Nanobody substitutions against a mycobacterial deazaflavin-dependent oxidoreductase

The surface covered by the binder ran from a helix across several strands to a neighbouring loop, and was rich in aromatic and aliphatic side chains. It belonged to a deazaflavin-dependent oxidoreductase of the nitroreductase family, from an unclassified Mycobacterium. The binder was a nanobody (VHH) of 125 residues. All structures and binding effects here were computed predictions, not experimental findings.

Target sequence: MAGSKYWYTALLRHTGRRSGKSYATPLMAMRVRDGFLIALPYGTNVDWLRNVQVAGRASLQLRGQTYEVADPVIVDPATALPQLSATMRNAIRWLGVKNYLKLRRASTAITSAPGFPFDSA

Starting binder: QVQLQESGGGLVQPGGSLRLSCAASGLTSSIKAMGWFRQAPGKEREFVAMIKLRDGRTDYADSVKGRFTISRDNGKNTVYLQMDSLKPEDTAVYYCAALRLLPPTENAAGARISWGQGTQVTVSS

Here is the predicted structure of the unmutated complex.
Amino acid sequence: MAGSKYWYTALLRHTGRRSGKSYATPLMAMRVRDGFLIALPYGTNVDWLRNVQVAGRASLQLRGQTYEVADPVIVDPATALPQLSATMRNAIRWLGVKNYLKLRRASTAITSAPGFPFDSA
Amino acid sequence: QVQLQESGGGLVQPGGSLRLSCAASGLTSSIKAMGWFRQAPGKEREFVAMIKLRDGRTDYADSVKGRFTISRDNGKNTVYLQMDSLKPEDTAVYYCAALRLLPPTENAAGARISWGQGTQVTVSS
């Protein structure tokens, strides 16, 4: 039961571009073949995204696994949506998001938590 | 900040019908769409149906088109899934989902999916 509470919510860990401090930002990340897509419903002028763009890399925890991710690229729906499974594409398009962040998976997932929690709420 | 409560699951024979309900509470103004996903043992959670709350537009997984109907209660944040012509393959835990857009903040992406705790649907002869 509790394992489904966080289905599709991930934790993105990034370093402040000015402070040097570590931050963790909860967000919806969508797994694709070579990495992850993250919806940007409010555009590209947000601090966590700028931190990731400056560093060129970040750490993403999803479904009980941690991934090193790199090479942030902002893409439009025409590029993003075909990368998603038909099920996820059918769900996410209802939000009408115009910008997505693509992150490439840079390393093998590291399992550091018990089980594989799914986001549910 | 959004709580989803499903009801209406149960045991039914093939060809039978069930109606699921999902009531949302909390910060419901953030909800833009509601719907249903399902998860069978050993499988990934999969999309079933979705309704956009502003205009009532719907979408369905191909496997349930023509058999399932999603609808909503006007003026309330409750959605329903009418499931007809049920098959053993429909056996799963059904989860209500709310697609939310939170106001922008400096430390959040704004898009969220909220999930209910699930209700079991079993189709067995």

Residues were numbered sequentially along each chain, without an antibody numbering scheme. Each step made one substitution in the binder and was compared with the baseline, the best design up to that point.

Step 1. Introducing Arg100→Pro gave a large decline in predicted binding. Arg100, in CDR3, had only grazed target Leu95, and the variant could not be placed reliably on the target. So small a contact did not explain the loss, which suggested that the arginine mattered to the conformation of the loop.

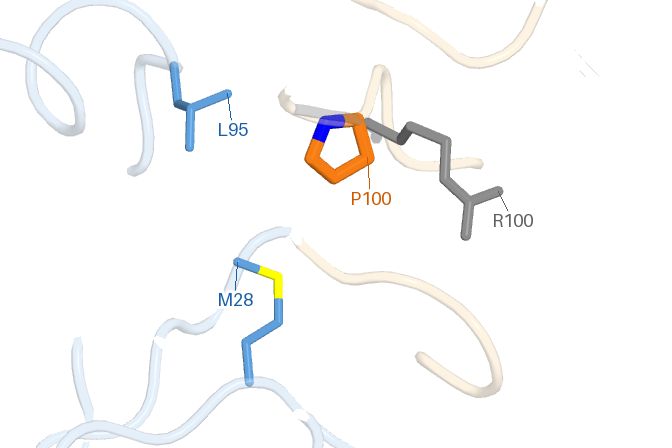
Arg100→Pro beside target Met28 and Leu95, with the old side chain in gray, the new one in orange and target residues in blue. In every panel, a dashed line is a polar contact in that particular model; the description keeps to bonds found in a majority of the models.

Step 2. As a result of Leu99→Tyr, predicted affinity decreased. This CDR3 leucine had rested against Ala91 and Leu95 on the target helix, whereas the tyrosine variant had no dependable binding geometry. A rigid aromatic ring probably fitted that nonpolar patch less well than a compact aliphatic chain.

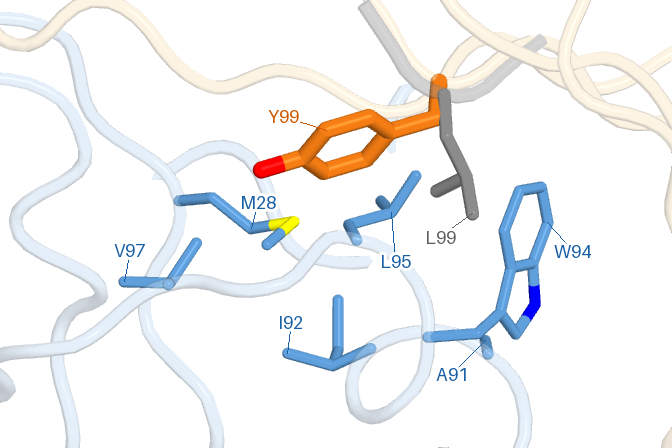
Leu99→Tyr among target Met28, Ala91, Ile92, Trp94, Leu95 and Val97.

Step 3. The Leu102→Arg variant underperformed the baseline in modelled binding. Leu102, in CDR3, had hydrogen-bonded to target Tyr42 through its backbone, and with arginine the binder's position became uncertain. Since arginine has the same backbone groups, its long, charged side chain may have acted indirectly by unsettling the loop.

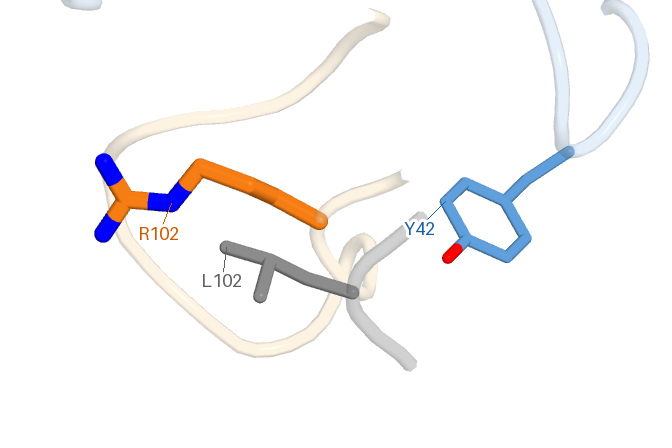
Leu102→Arg next to target Tyr42.

Step 4. For Ala108→Asn, the verdict on predicted binding was favorable. This CDR3 position exchanged a faint contact with target Thr25 for equally faint ones with Tyr42 and Trp48, while the adjacent binder residue Ala109 came to rest on target Leu27. Asparagine often supports turns, so it may have helped by arranging the loop. The variant became the baseline.

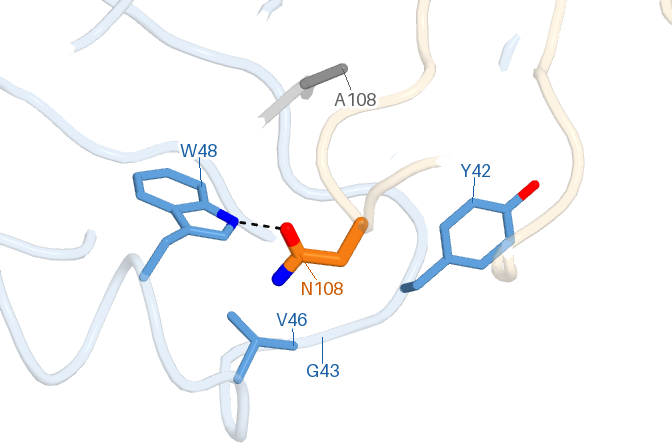
Ala108→Asn near target Tyr42, Gly43, Val46 and Trp48, with the old binder overlaid on the new pose.

Step 5. With Pro104→Ala, the binder was predicted to bind much less tightly. The CDR3 proline had lain against target Tyr42. Alanine reached both Tyr42 and Val46, but the whole binder shifted, and its Glu106 formed new hydrogen bonds with target His14 and Tyr23. Binder Lys32 and Arg45 lost their packing on target Leu95 and Tyr6, respectively, and binder Arg112 lost its hydrogen bond to the backbone of target Pro26. The proline's rigidity had probably maintained the more favorable orientation.

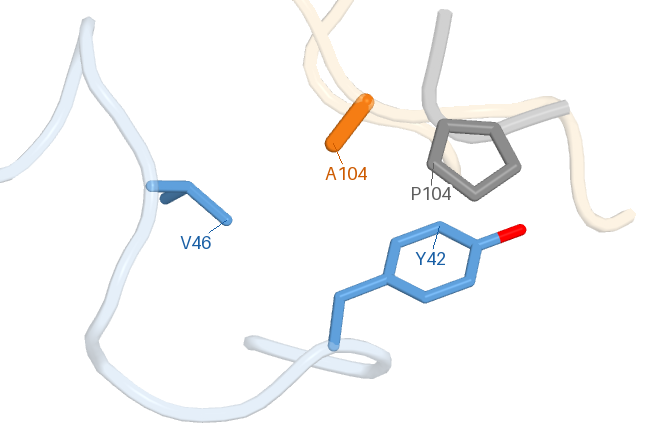
Pro104→Ala beside target Tyr42 and Val46, with the old binder overlaid on the new pose.

Step 6. The computed change in binding for Ala111→Phe was a large decrease. Ala111, in CDR3, had sat in light contact with target Met28, Ala39, Pro41, Ile92 and Leu95, and no convincing complex emerged with phenylalanine. Although these surroundings were hydrophobic, they apparently could not take a ring without disturbing the rest of the interface.

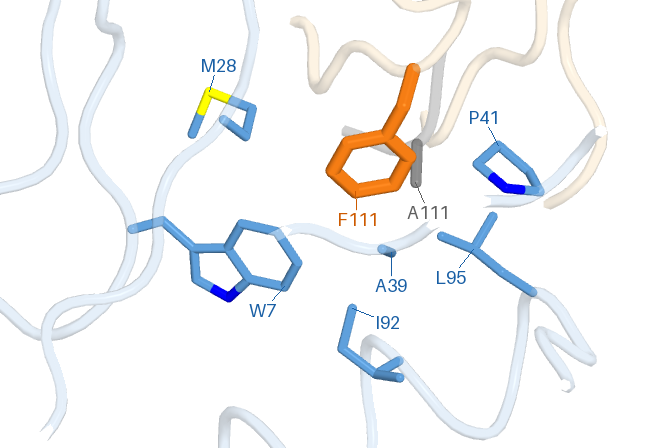
Ala111→Phe among target Trp7, Met28, Ala39, Pro41, Ile92 and Leu95.

Step 7. Introducing Asn108→Leu brought a decline in predicted binding. Where asparagine had brushed target Tyr42 and Trp48, leucine brushed Pro26. Further along CDR3, Arg112 settled on target Met28, while Ile113 came away from target Met28 and Met88. A hydrophobic side chain thus found little to bury, and removing the amide may have rearranged the loop.

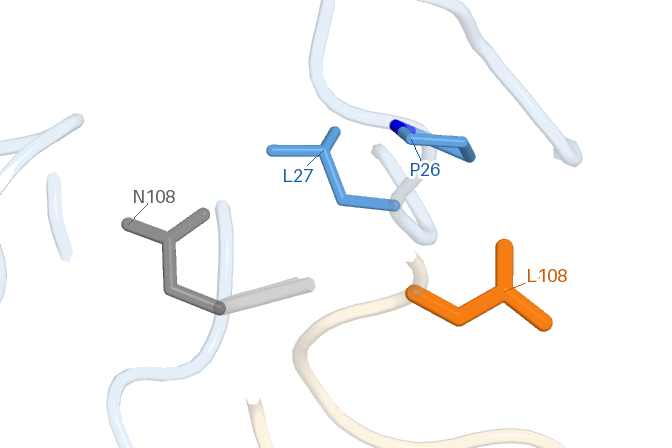
Asn108→Leu near target Pro26 and Leu27, with the old binder overlaid on the new pose.

Step 8. As a result of Ile113→Phe, expected affinity fell sharply. The CDR3 isoleucine had nestled against target Met28 and Met88, but the variant's placement was too uncertain to assign contacts. Both side chains are nonpolar, so the compact, branched shape of isoleucine probably mattered more than hydrophobicity alone.

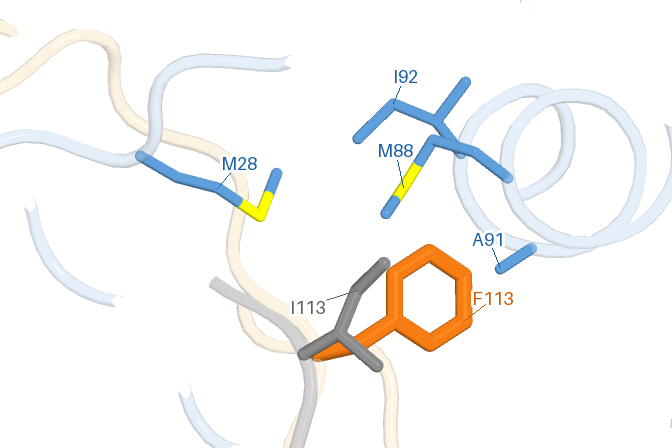
Ile113→Phe among target Met28, Met88, Ala91 and Ile92, with the variant overlaid on the earlier design's pose.

Step 9. Modelled binding of the Pro103→Gly variant fell short of the baseline. This CDR3 proline had only skimmed target Tyr42, whereas glycine made a backbone hydrogen bond to it. Replacing the most constrained residue with the most flexible one may have cost more in loop order than the new bond returned.

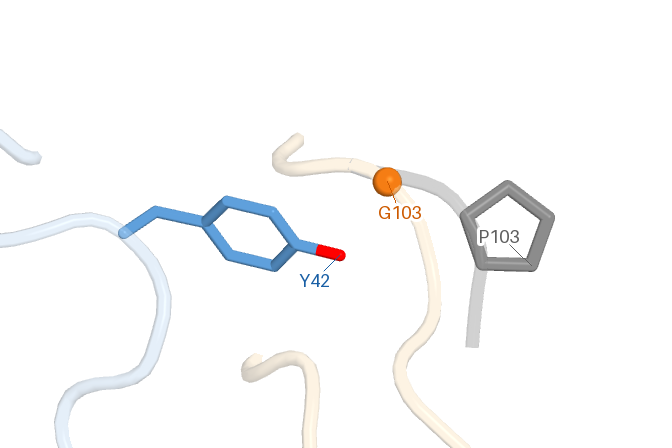
Pro103→Gly next to target Tyr42.

Step 10. For Ala33→Gly, the binding prediction was strongly unfavorable. Ala33, in CDR1, had packed against Trp94 on the target helix, and the glycine variant found no well-defined position. The methyl group plausibly supplied a close fit beside the indole ring while also steadying the binder's backbone.

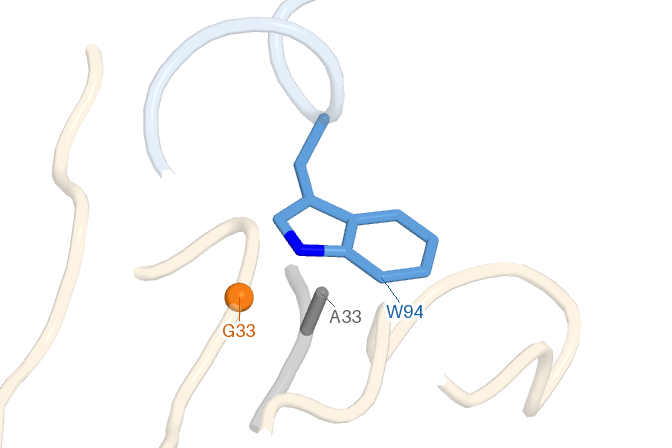
Ala33→Gly next to target Trp94.

Step 11. With Ala111→Trp, the binder was expected to hold the target less tightly. Tryptophan pressed against target Met28, Ala39, Pro41, Ile92 and Leu95, all of which alanine had scarcely reached. However, binder Lys32, Leu99 and Ile113 lost their packing on target Leu95, Ala91 and Met28, respectively. As with phenylalanine, bulk here seemed to come at the expense of the surrounding fit.

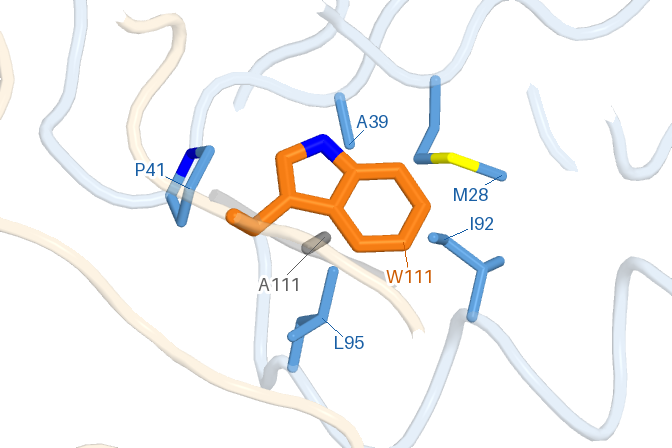
Ala111→Trp among target Met28, Ala39, Pro41, Ile92 and Leu95.

Step 12. The predicted effect of Leu99→Phe was a steep drop in binding. Leucine's contacts with target Ala91 and Leu95 gave way to a complex that could not be modelled with confidence. Phenylalanine lacks the hydroxyl of tyrosine, so the ring they share was the likelier obstacle at this position.

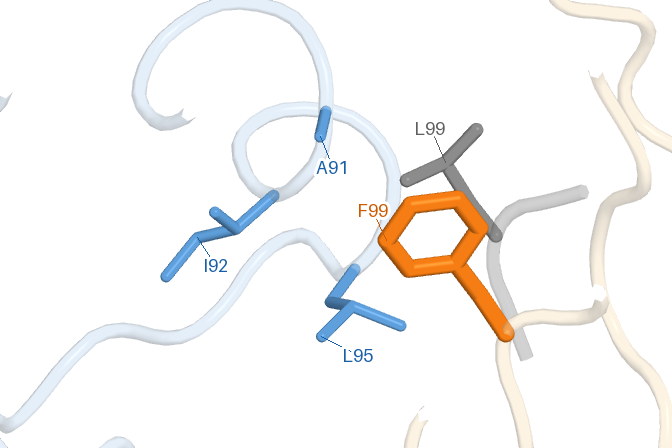
Leu99→Phe beside target Ala91, Ile92 and Leu95.

Step 13. Introducing Ala109→Tyr gave an improvement in predicted binding. The CDR3 alanine had packed against target Leu27 and Trp48. Tyrosine kept those partners and added Leu40, Pro41, Tyr42 and Val46 in the target loop, while its backbone hydrogen-bonded to that of target Pro26. The ring appeared to fill a hydrophobic recess between strand and loop that a methyl group had left largely empty. This variant, carrying Asn108 and Tyr109, became the baseline.

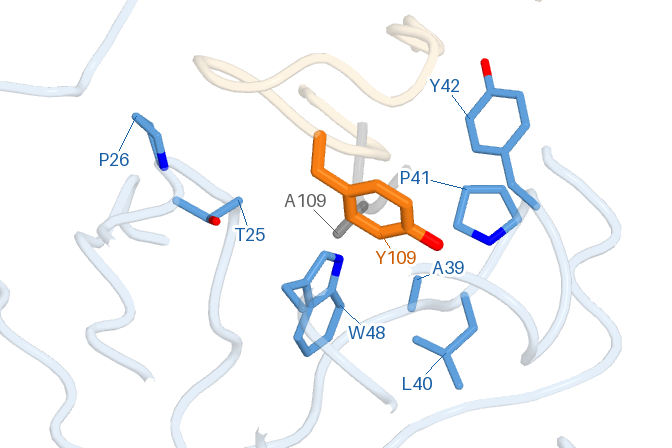
Ala109→Tyr among target Thr25, Pro26, Ala39, Leu40, Pro41, Tyr42 and Trp48.

Step 14. As a result of Ala33→Trp, computed affinity decreased greatly. In this baseline alanine only just reached target Trp94. The new indole packed against that residue, and binder Asp59 gained a hydrogen bond to it, but binder Lys32, Leu99 and Arg112 lost their packing on target Leu95, Ala91 and Leu27, respectively. Together with the glycine result, this suggested a position sized for alanine.

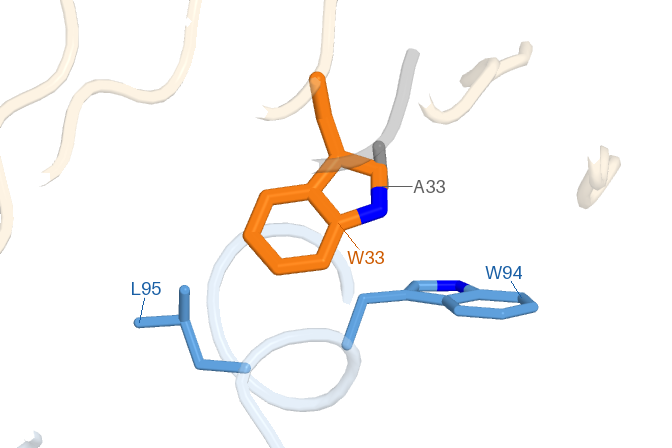
Ala33→Trp beside target Trp94 and Leu95.

Step 15. The Ile113→Met variant fell far below the baseline in predicted binding. Isoleucine by now lay against target Trp7, and methionine did the same. Binder Ala111 gained packing on target Leu95, while Phe37 in the binder framework lost its hold on target Ala91. The flexible, unbranched chain may have seated the binder less well, although these modest changes hardly explained the size of the loss.

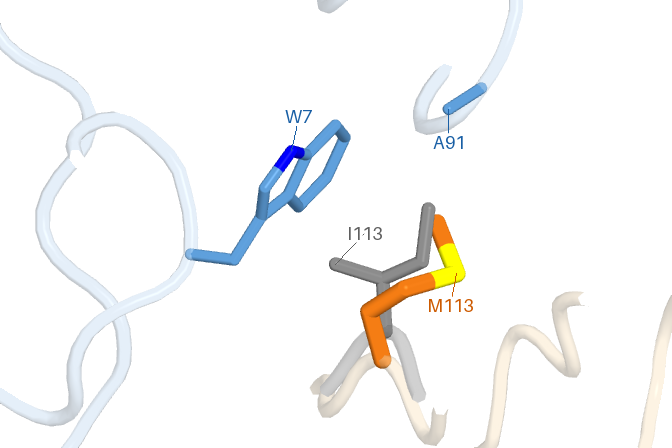
Ile113→Met near target Trp7 and Ala91.

Step 16. For Asp59→Met, the modelled effect on binding was highly unfavorable. Asp59, in CDR2, had formed a salt bridge with target Arg93 and leaned on Trp94, and the variant yielded no trustworthy arrangement. Methionine cannot pair with a positive charge, so the loss of that bridge was a likely cause.

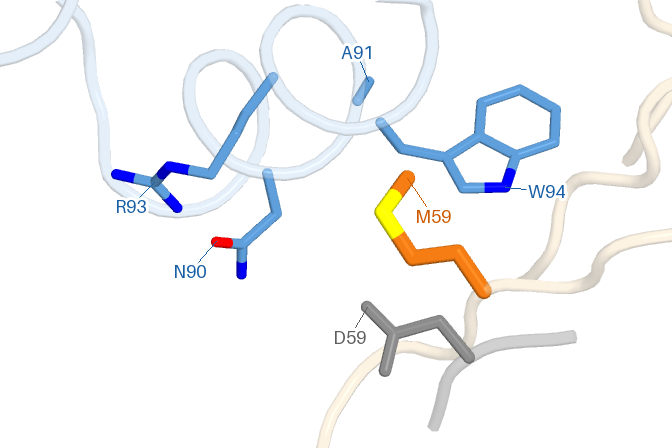
Asp59→Met beside target Asn90, Ala91, Arg93 and Trp94.

Step 17. With Arg100→Val, the binder was predicted to bind far less tightly. Arginine's marginal contact with target Leu95 disappeared, and valine found no consistent partner. Binder Leu101 traded packing on target Leu95 for Tyr42, binder Ala111 gained Leu95, and binder Arg112 left target Leu27. Valine and proline both restrict the backbone, so both substitutions at this position may have distorted CDR3.

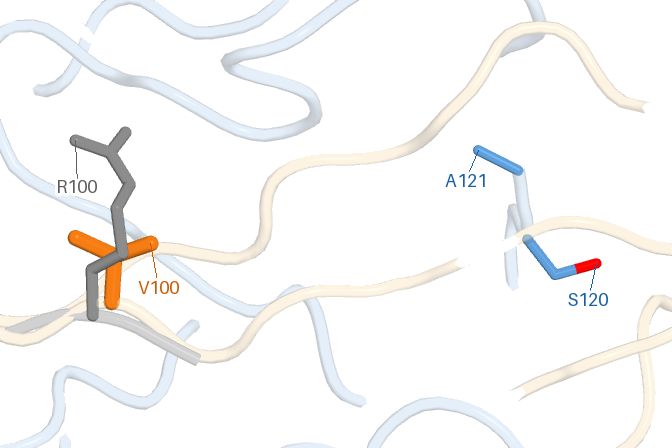
Arg100→Val shown with target Ser120 and Ala121.

Step 18. The computed change in binding for Asn108→Ala was a large decrease. Both residues made only glancing contact with target Pro26, and Trp115 in the binder framework gained packing on target Gly3. The contacts did not account for the result, but it agreed with steps 4 and 7 in suggesting that asparagine supported the shape of the loop.

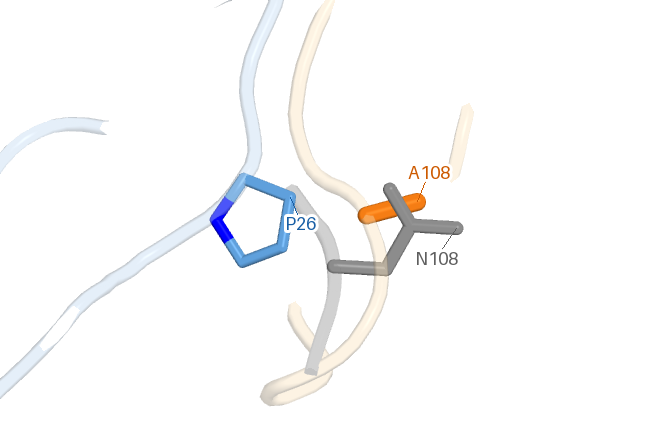
Asn108→Ala next to target Pro26.

The best design overall was that of step 13, Ala108→Asn + Ala109→Tyr. Its predicted binding was far better than that of the starting binder, and its interface was modelled with moderate confidence.

Final binder: QVQLQESGGGLVQPGGSLRLSCAASGLTSSIKAMGWFRQAPGKEREFVAMIKLRDGRTDYADSVKGRFTISRDNGKNTVYLQMDSLKPEDTAVYYCAALRLLPPTENNYGARISWGQGTQVTVSS

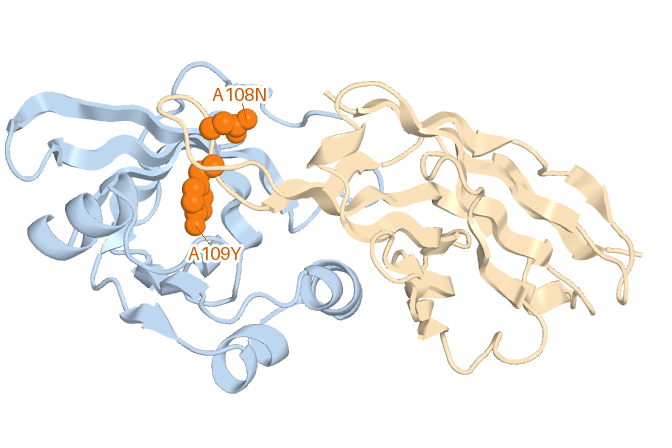
The final complex, with the target in pale blue, the binder in pale orange and the side chains from Ala108→Asn + Ala109→Tyr as orange spheres.

On the target helix, the predictions favored close nonpolar packing supported by a charge pair. They preferred leucine to an aromatic ring at binder position 99, against target Ala91 and Leu95, and an acidic residue at 59, opposite target Arg93. Binder Lys32, Phe37, Phe47, Met50, Lys52 and Leu101 also covered this helix, and binder Glu44 paired with target Lys5, but none of these was varied.

Across the target's strands and loop, the predictions favored a binder with tyrosine at 109, reaching from target Leu27 to Tyr42 and Trp48, and asparagine beside it at 108. They also favored keeping binder Leu102 and Pro104 against target Tyr42, the branched Ile113 against target Trp7, and Arg100 and Pro103 as likely supports for CDR3. The changes to avoid were aromatic rings at binder positions 99, 111 and 113, methionine at 59 or 113, shrinking or greatly enlarging Ala33, and removing either CDR3 proline. Added bulk was favored only at 109, where it brought new contacts without displacing existing ones.